Side-chain replacements in a nanobody designed against NusB

The starting design is a nanobody (VHH) that sits against NusB, a transcription antitermination protein from Pseudoalteromonas translucida, using all three CDRs and part of its framework.

Target sequence: MKPAARRKARILALQAIYSWQLSGNAIADIEQQMLIENDVTKIDVEYFKDLASGVAVNYKQLDEAVSPHLTRPFDELDMVERAILRLSSYELKFREDVPYKVAINESIELAKMFGAEDSHKFVNGVLDKAVKHLRK

Starting nanobody: DVQLVESGGGLVQAGGSLRLSCAASGFTFSDADMYWGRQAPGKGREWVSGIAGVGGSKAYASSVKGRFTISRDNAKNTLYLQMNNLKPEDTALYYCARWTTSSTDGLYWGQGTQVTVSS

Co-folded model of the target and the binder:
Amino acid sequence: MKPAARRKARILALQAIYSWQLSGNAIADIEQQMLIENDVTKIDVEYFKDLASGVAVNYKQLDEAVSPHLTRPFDELDMVERAILRLSSYELKFREDVPYKVAINESIELAKMFGAEDSHKFVNGVLDKAVKHLRK
Amino acid sequence: DVQLVESGGGLVQAGGSLRLSCAASGFTFSDADMYWGRQAPGKGREWVSGIAGVGGSKAYASSVKGRFTISRDNAKNTLYLQMNNLKPEDTALYYCARWTTSSTDGLYWGQGTQVTVSS
């Protein structure tokens, strides 16, 4: 499995999770639409589906793990930051094949690409504190 | 090519209102999740409000809830932001954004429209 294919899968999963948070539509329908609309030839599709569906199924548990470490209330997080925290918390908790430093670094990169200017510092600070609980 | 063009900014007194528009082209607008962001002078960008393509659900940053309303007109390929009860803290360059259809490119941003709220 190539790191670039997983990086692309994380980007696509972030978009799916964002859409799911915003619309409330079934994550499976969002996944299907995105696979039709995007060039997936260099994307780890199984990883994309696992991340997106895994967040939708587990978000309450994931939110509980990060909430004590937030500097502002969870419902005040912008939708991009919220989606990044959910995706990365899922990776940390459920993807033992991903080293925790990789999962955190990838979340920082997502925050740099898609978040506000300081989102990556915020995300890093939250996950750095939450990883002990998430990754047992 | 994807194009997002914002308009409707200007100078307004505190308590006033403005309506921003974002004209979109180069993609299937009705399917796209869209949002407004802003960047105040000397500050980083921040997310303001989003609207889903499918179903039209809306979300707002806590700082603008109850004052701003996002909407879209899919027939005109236009995104809107109605801003009421404006405060000096709302002074910023406002831009619309969408997710790119390429998994590697991230968000596409418009050029922005300046909103200045005087006290």

Numbering is sequential along each chain, with no antibody scheme. In CDR1, D33 hydrogen-bonds to target S19, while D31 lies near the like-charged target E37. CDR2 covers target L22 and S23, framework W47 rests on target D78 and M79, and CDR3 meets target L14, Q15, Y18 and F114. All structures and effects on binding described here are computed, not measured. Each variant is compared with the reference, meaning the best design so far.

I51->R replaces a CDR2 residue that only grazes target L22. The variant is predicted to bind worse. It has no reliable pose, so contacts cannot explain the result, though this position usually points into the nanobody core, where a charge fits poorly.

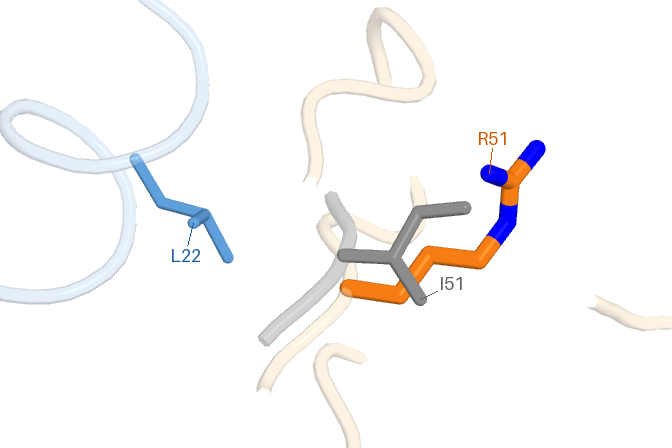
I51->R near target L22, with the old side chain gray, the new one orange and target residues blue. Here and below, any dashes link polar atoms that lie close in one sampled model; the text follows the consensus of the predictions, so the two can differ.

W99->M changes the CDR3 tryptophan lying against target L14, Q15, Y18 and F114. This is predicted to be advantageous, and the variant becomes the reference. Methionine keeps all of those contacts except L14, so a slimmer, flexible hydrophobic chain may fit here more comfortably than the rigid ring.

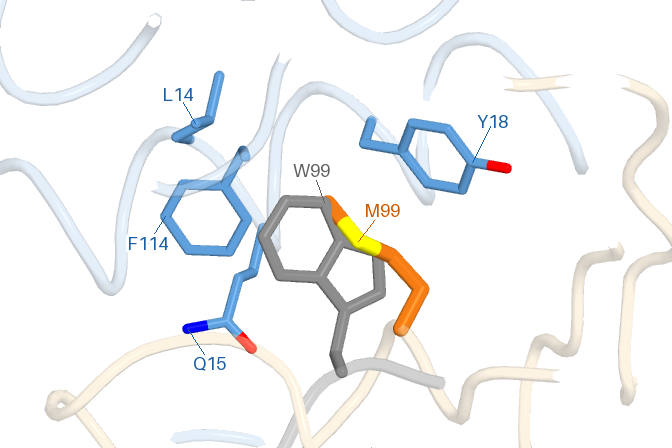
W99->M with target L14, Q15, Y18 and F114.

A59->L in CDR2 comes together with S102->R in CDR3. The alanine lightly touches target L22 and M79, and the serine is at the edge of target E37 and N38. Predicted binding is much worse, and no dependable pose emerges. Both replacements add bulk, so crowding is plausible, but neither can be singled out.

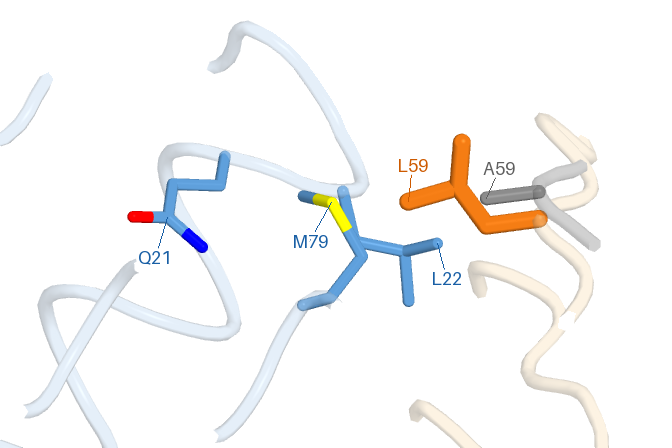
A59->L with target Q21, L22 and M79.

T104->M lengthens a CDR3 residue that rests on target L12. The replacement is predicted to be damaging. Methionine lies against target K8 and I11 instead, and a hydrophobic chain may be a poor partner for the charged lysine.

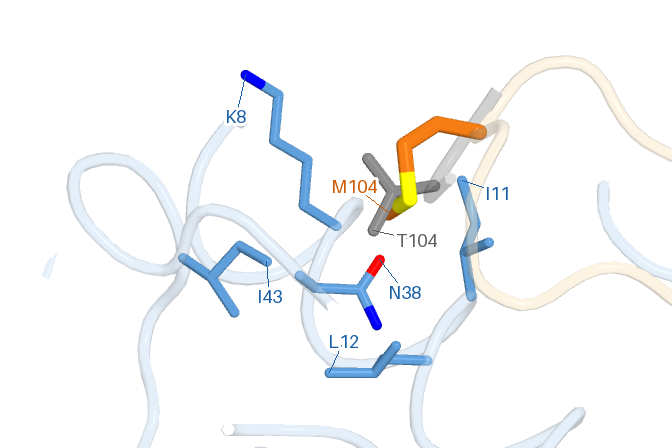
T104->M with target K8, I11, L12, N38 and I43.

T101->E and D105->M are made together in CDR3. The T101 backbone hydrogen-bonds to target N38, while D105 just brushes target K8 and M113. The pair is predicted to bind far worse and cannot be placed with confidence. Glutamate might be repelled by target E37, although either replacement could be responsible.

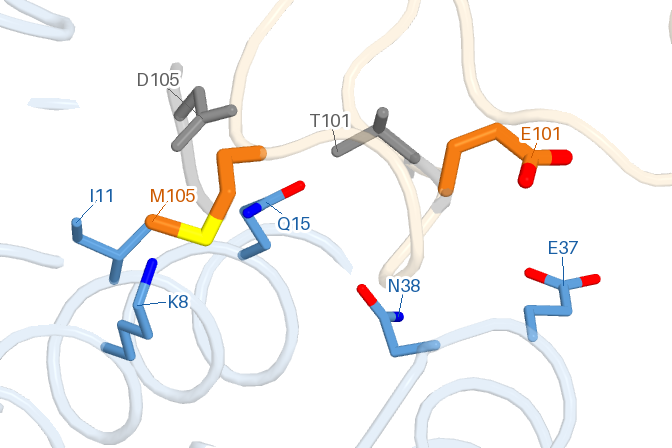
T101->E and D105->M laid onto the earlier design's pose, with target K8, I11, Q15, E37 and N38.

G55->N adds a side chain at a CDR2 position with no stable target contact. The variant is predicted to bind better and is carried forward. Asparagine hydrogen-bonds to target N25 and the backbone of target S23, probably anchoring CDR2 on this polar patch. In CDR3, T100 and S102 gain hydrogen bonds to target Q15, while M99 stops touching it.

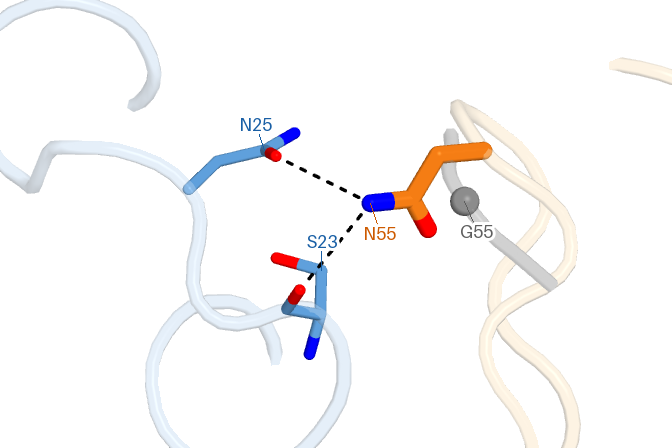
G55->N with target S23 and N25.

T100->Q is paired with L107->F, both in CDR3. T100 bonds to target Q15 through side chain and backbone, and L107 leans on target F114. Together they are predicted to be damaging. Phenylalanine still meets F114, but glutamine hardly reaches Q15. Binder T101, S102 and S103 each lose a hydrogen bond, which may outweigh a new one from framework G44 to target E117. The two replacements' effects cannot be separated.

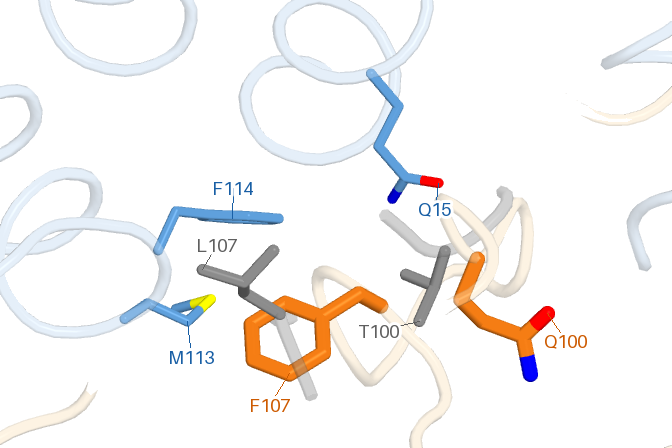
L107->F and T100->Q with target Q15, M113 and F114.

L107->M alters only the leucine on target F114. It is predicted to be tolerated, with binding about unchanged, and the reference keeps leucine. Methionine preserves the hydrophobic contact, which seems sufficient even though binder S103 loses its bond to target N38.

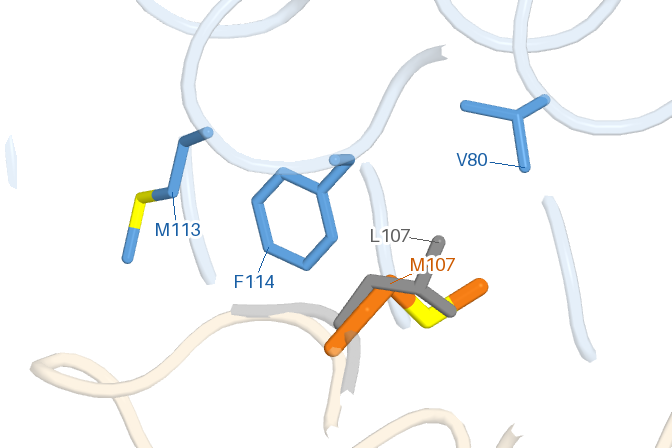
L107->M with target V80, M113 and F114.

T101->L replaces a threonine that now bonds to target E37 through its hydroxyl and to target N38 through its backbone. This variant is predicted to bind much worse. The backbone bond survives, but leucine has no donor for E37, and the bonds from binder T100 to target Q15 and binder S103 to target N38 disappear. The small polar side chain probably helps position the surrounding loop.

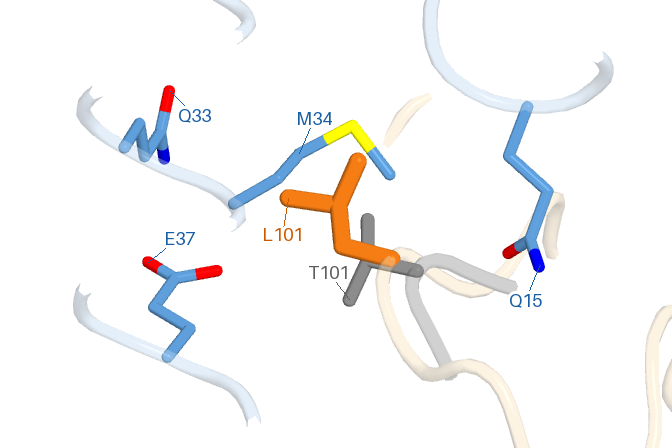
T101->L with target Q15, Q33, M34 and E37.

D105->L removes a charge in only glancing contact with target I11, Q15, M113 and F114. The predicted damage is large. Leucine settles on I11 and binder M99 returns to Q15, but binder T100, T101 and S102 lose hydrogen bonds. Aspartate may therefore support the loop's shape despite touching the target so little.

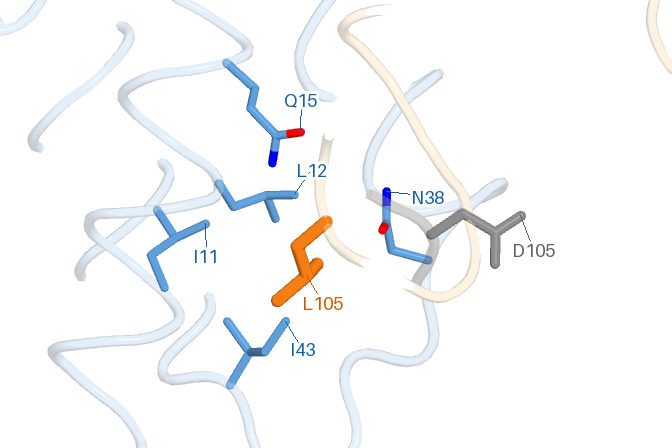
D105->L, with the old binder laid onto the new pose, beside target I11, L12, Q15, N38 and I43.

S102->N enlarges a residue whose backbone hydrogen-bonds to target Q15. Binding is predicted to worsen. Asparagine loses that bond and merely skims target N38, while binder D33, T100 and T101 also lose contacts. The larger side chain seems to displace the loop.

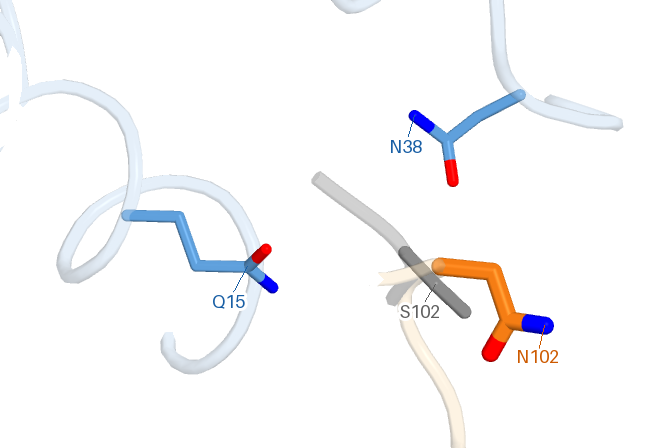
S102->N with target Q15 and N38.

N55->Y puts an aromatic ring in place of the amide bonded to target S23 and N25. The variant is predicted to bind far worse. There is no trustworthy pose to inspect, but tyrosine is presumably too large to reproduce asparagine's bonding geometry.

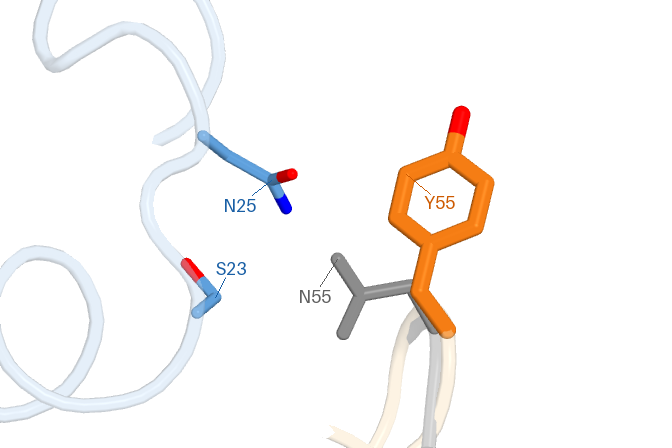
N55->Y with target S23 and N25.

S102->T adds a methyl group to the serine whose backbone holds target Q15. The replacement is predicted to be damaging. Threonine only grazes target E37 and N38. The bonds from binder positions 100 and 102 to Q15 are lost, although M99 touches it again, and binder D33 comes off target L22. Since the hydroxyl remains, size or branching is the likely problem.

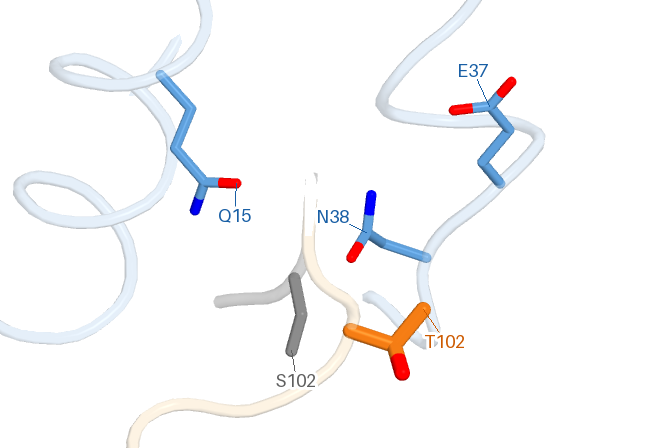
S102->T with target Q15, E37 and N38.

L107->P puts proline in place of the leucine against target F114. This variant is predicted to bind better and becomes the reference. Proline keeps the F114 contact, a backbone bond to target Q15 shifts from binder T100 to T101, and binder S103 loses its bond to target N38. These contacts show no obvious gain, so the benefit may come from stiffening the loop, which methionine would not do.

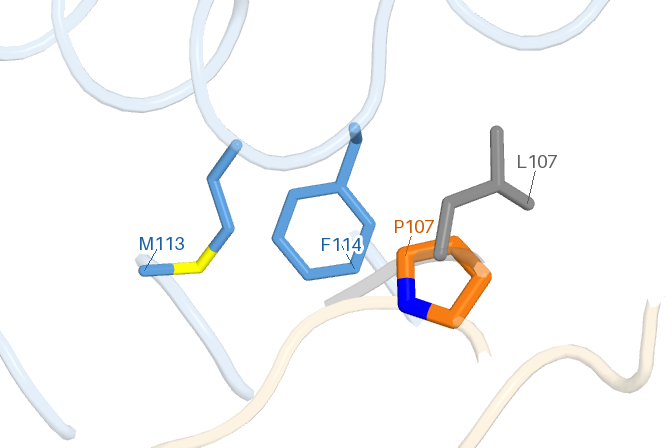
L107->P with target M113 and F114.

T100->H changes a threonine that, in this reference, only lightly touches target Q15 and F114. Predicted binding is much worse. Histidine lies against Q15 and bonds to its backbone, but binder T101 loses target M34 and E37, and binder D33 loses target L22. The ring apparently makes its own contacts at the expense of others.

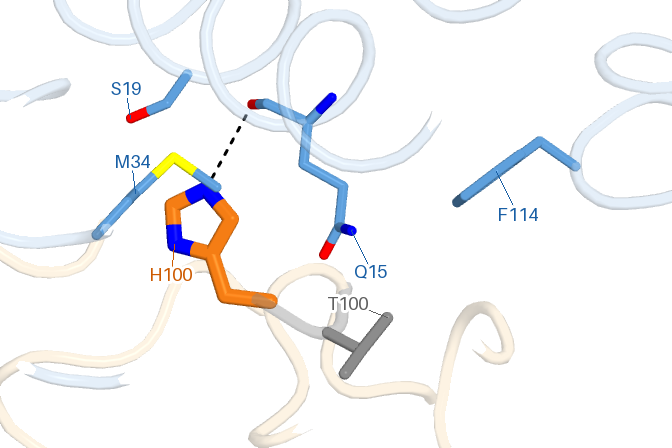
T100->H with target Q15, S19, M34 and F114.

V54->S in CDR2 is combined with T104->D in CDR3. The valine scarcely reaches target N25, and the threonine now sits loosely by target K8, I11 and M113. The pair is predicted to be advantageous, and both are kept. Serine hydrogen-bonds to N25, aspartate forms a salt bridge with K8, and a backbone bond to target Q15 moves from binder T101 to D105. Both new side chains suit their partners, so neither gets sole credit.

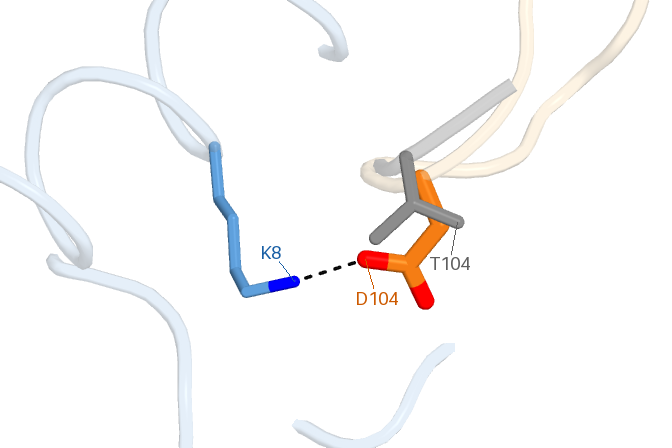
T104->D with target K8.

G106->P constrains a CDR3 glycine in faint contact with target M113 and F114. The variant is predicted to bind worse. Proline makes no lasting target contact, and binder D105 loses its bond to target Q15. Binder S103 trades target I43 for I11, and binder W109 reaches F114. Glycine probably permits a backbone turn that proline cannot adopt.

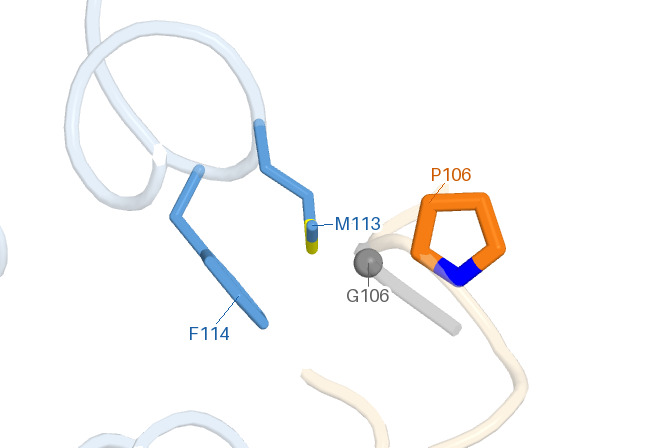
G106->P with target M113 and F114.

S102->Y places a large ring at the position whose backbone bonds to target Q15. This is predicted to be severely damaging. Tyrosine rests on target N38, but binder positions 100, 102 and 105 all lose their bonds to Q15. As with asparagine and threonine, the loop appears to lack room for more than serine.

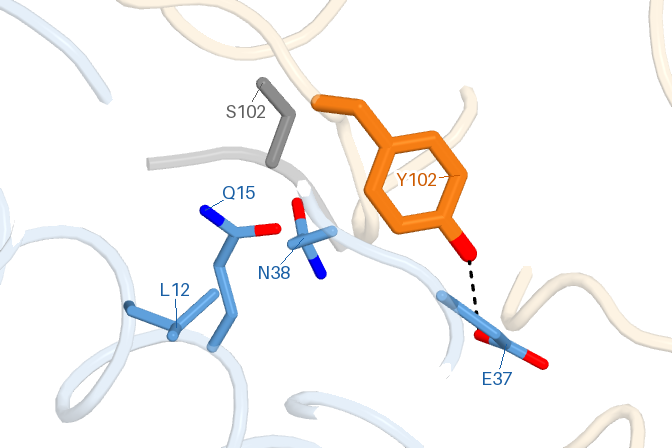
S102->Y with target L12, Q15, E37 and N38.

The best design overall carries W99->M, G55->N, L107->P, V54->S and T104->D. It is predicted to bind far better than the start, with a confidently modelled interface.

Final nanobody: DVQLVESGGGLVQAGGSLRLSCAASGFTFSDADMYWGRQAPGKGREWVSGIAGSNGSKAYASSVKGRFTISRDNAKNTLYLQMNNLKPEDTALYYCARMTTSSDDGPYWGQGTQVTVSS

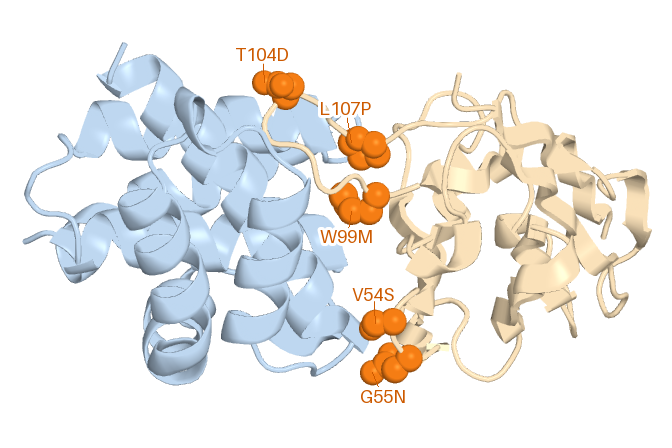
The whole final complex, with the target pale blue, the binder pale orange and side chains that differ from the start as orange spheres.

For this target, the predictions favor a CDR3 of small polar residues built around target Q15, which bonds to binder T100 and the backbones of S102 and D105. Binder T101 offers a hydroxyl to target E37, the T101 and S103 backbones hold target N38, and D104 pairs with target K8. Beside this network, the aromatic target residues Y18 and F114 suit moderately sized hydrophobic partners, with binder M99 on both and P107 on F114.

In CDR2, the predictions favor short hydrogen-bonding side chains, S54 and N55, facing target N25. Binder D33, A52 and S57 cover the patch formed by target S19, L22 and S23, and W47 meets target Y18, D78 and M79, though no replacements test these four positions.

The models argue against extra bulk at binder positions 100 and 102, hydrophobic replacements at 101, 104 and 105, tyrosine at 55, arginine at 51 and proline at 106. In these predictions, a new packing contact does not tend to repay the CDR3 hydrogen bonds it disturbs.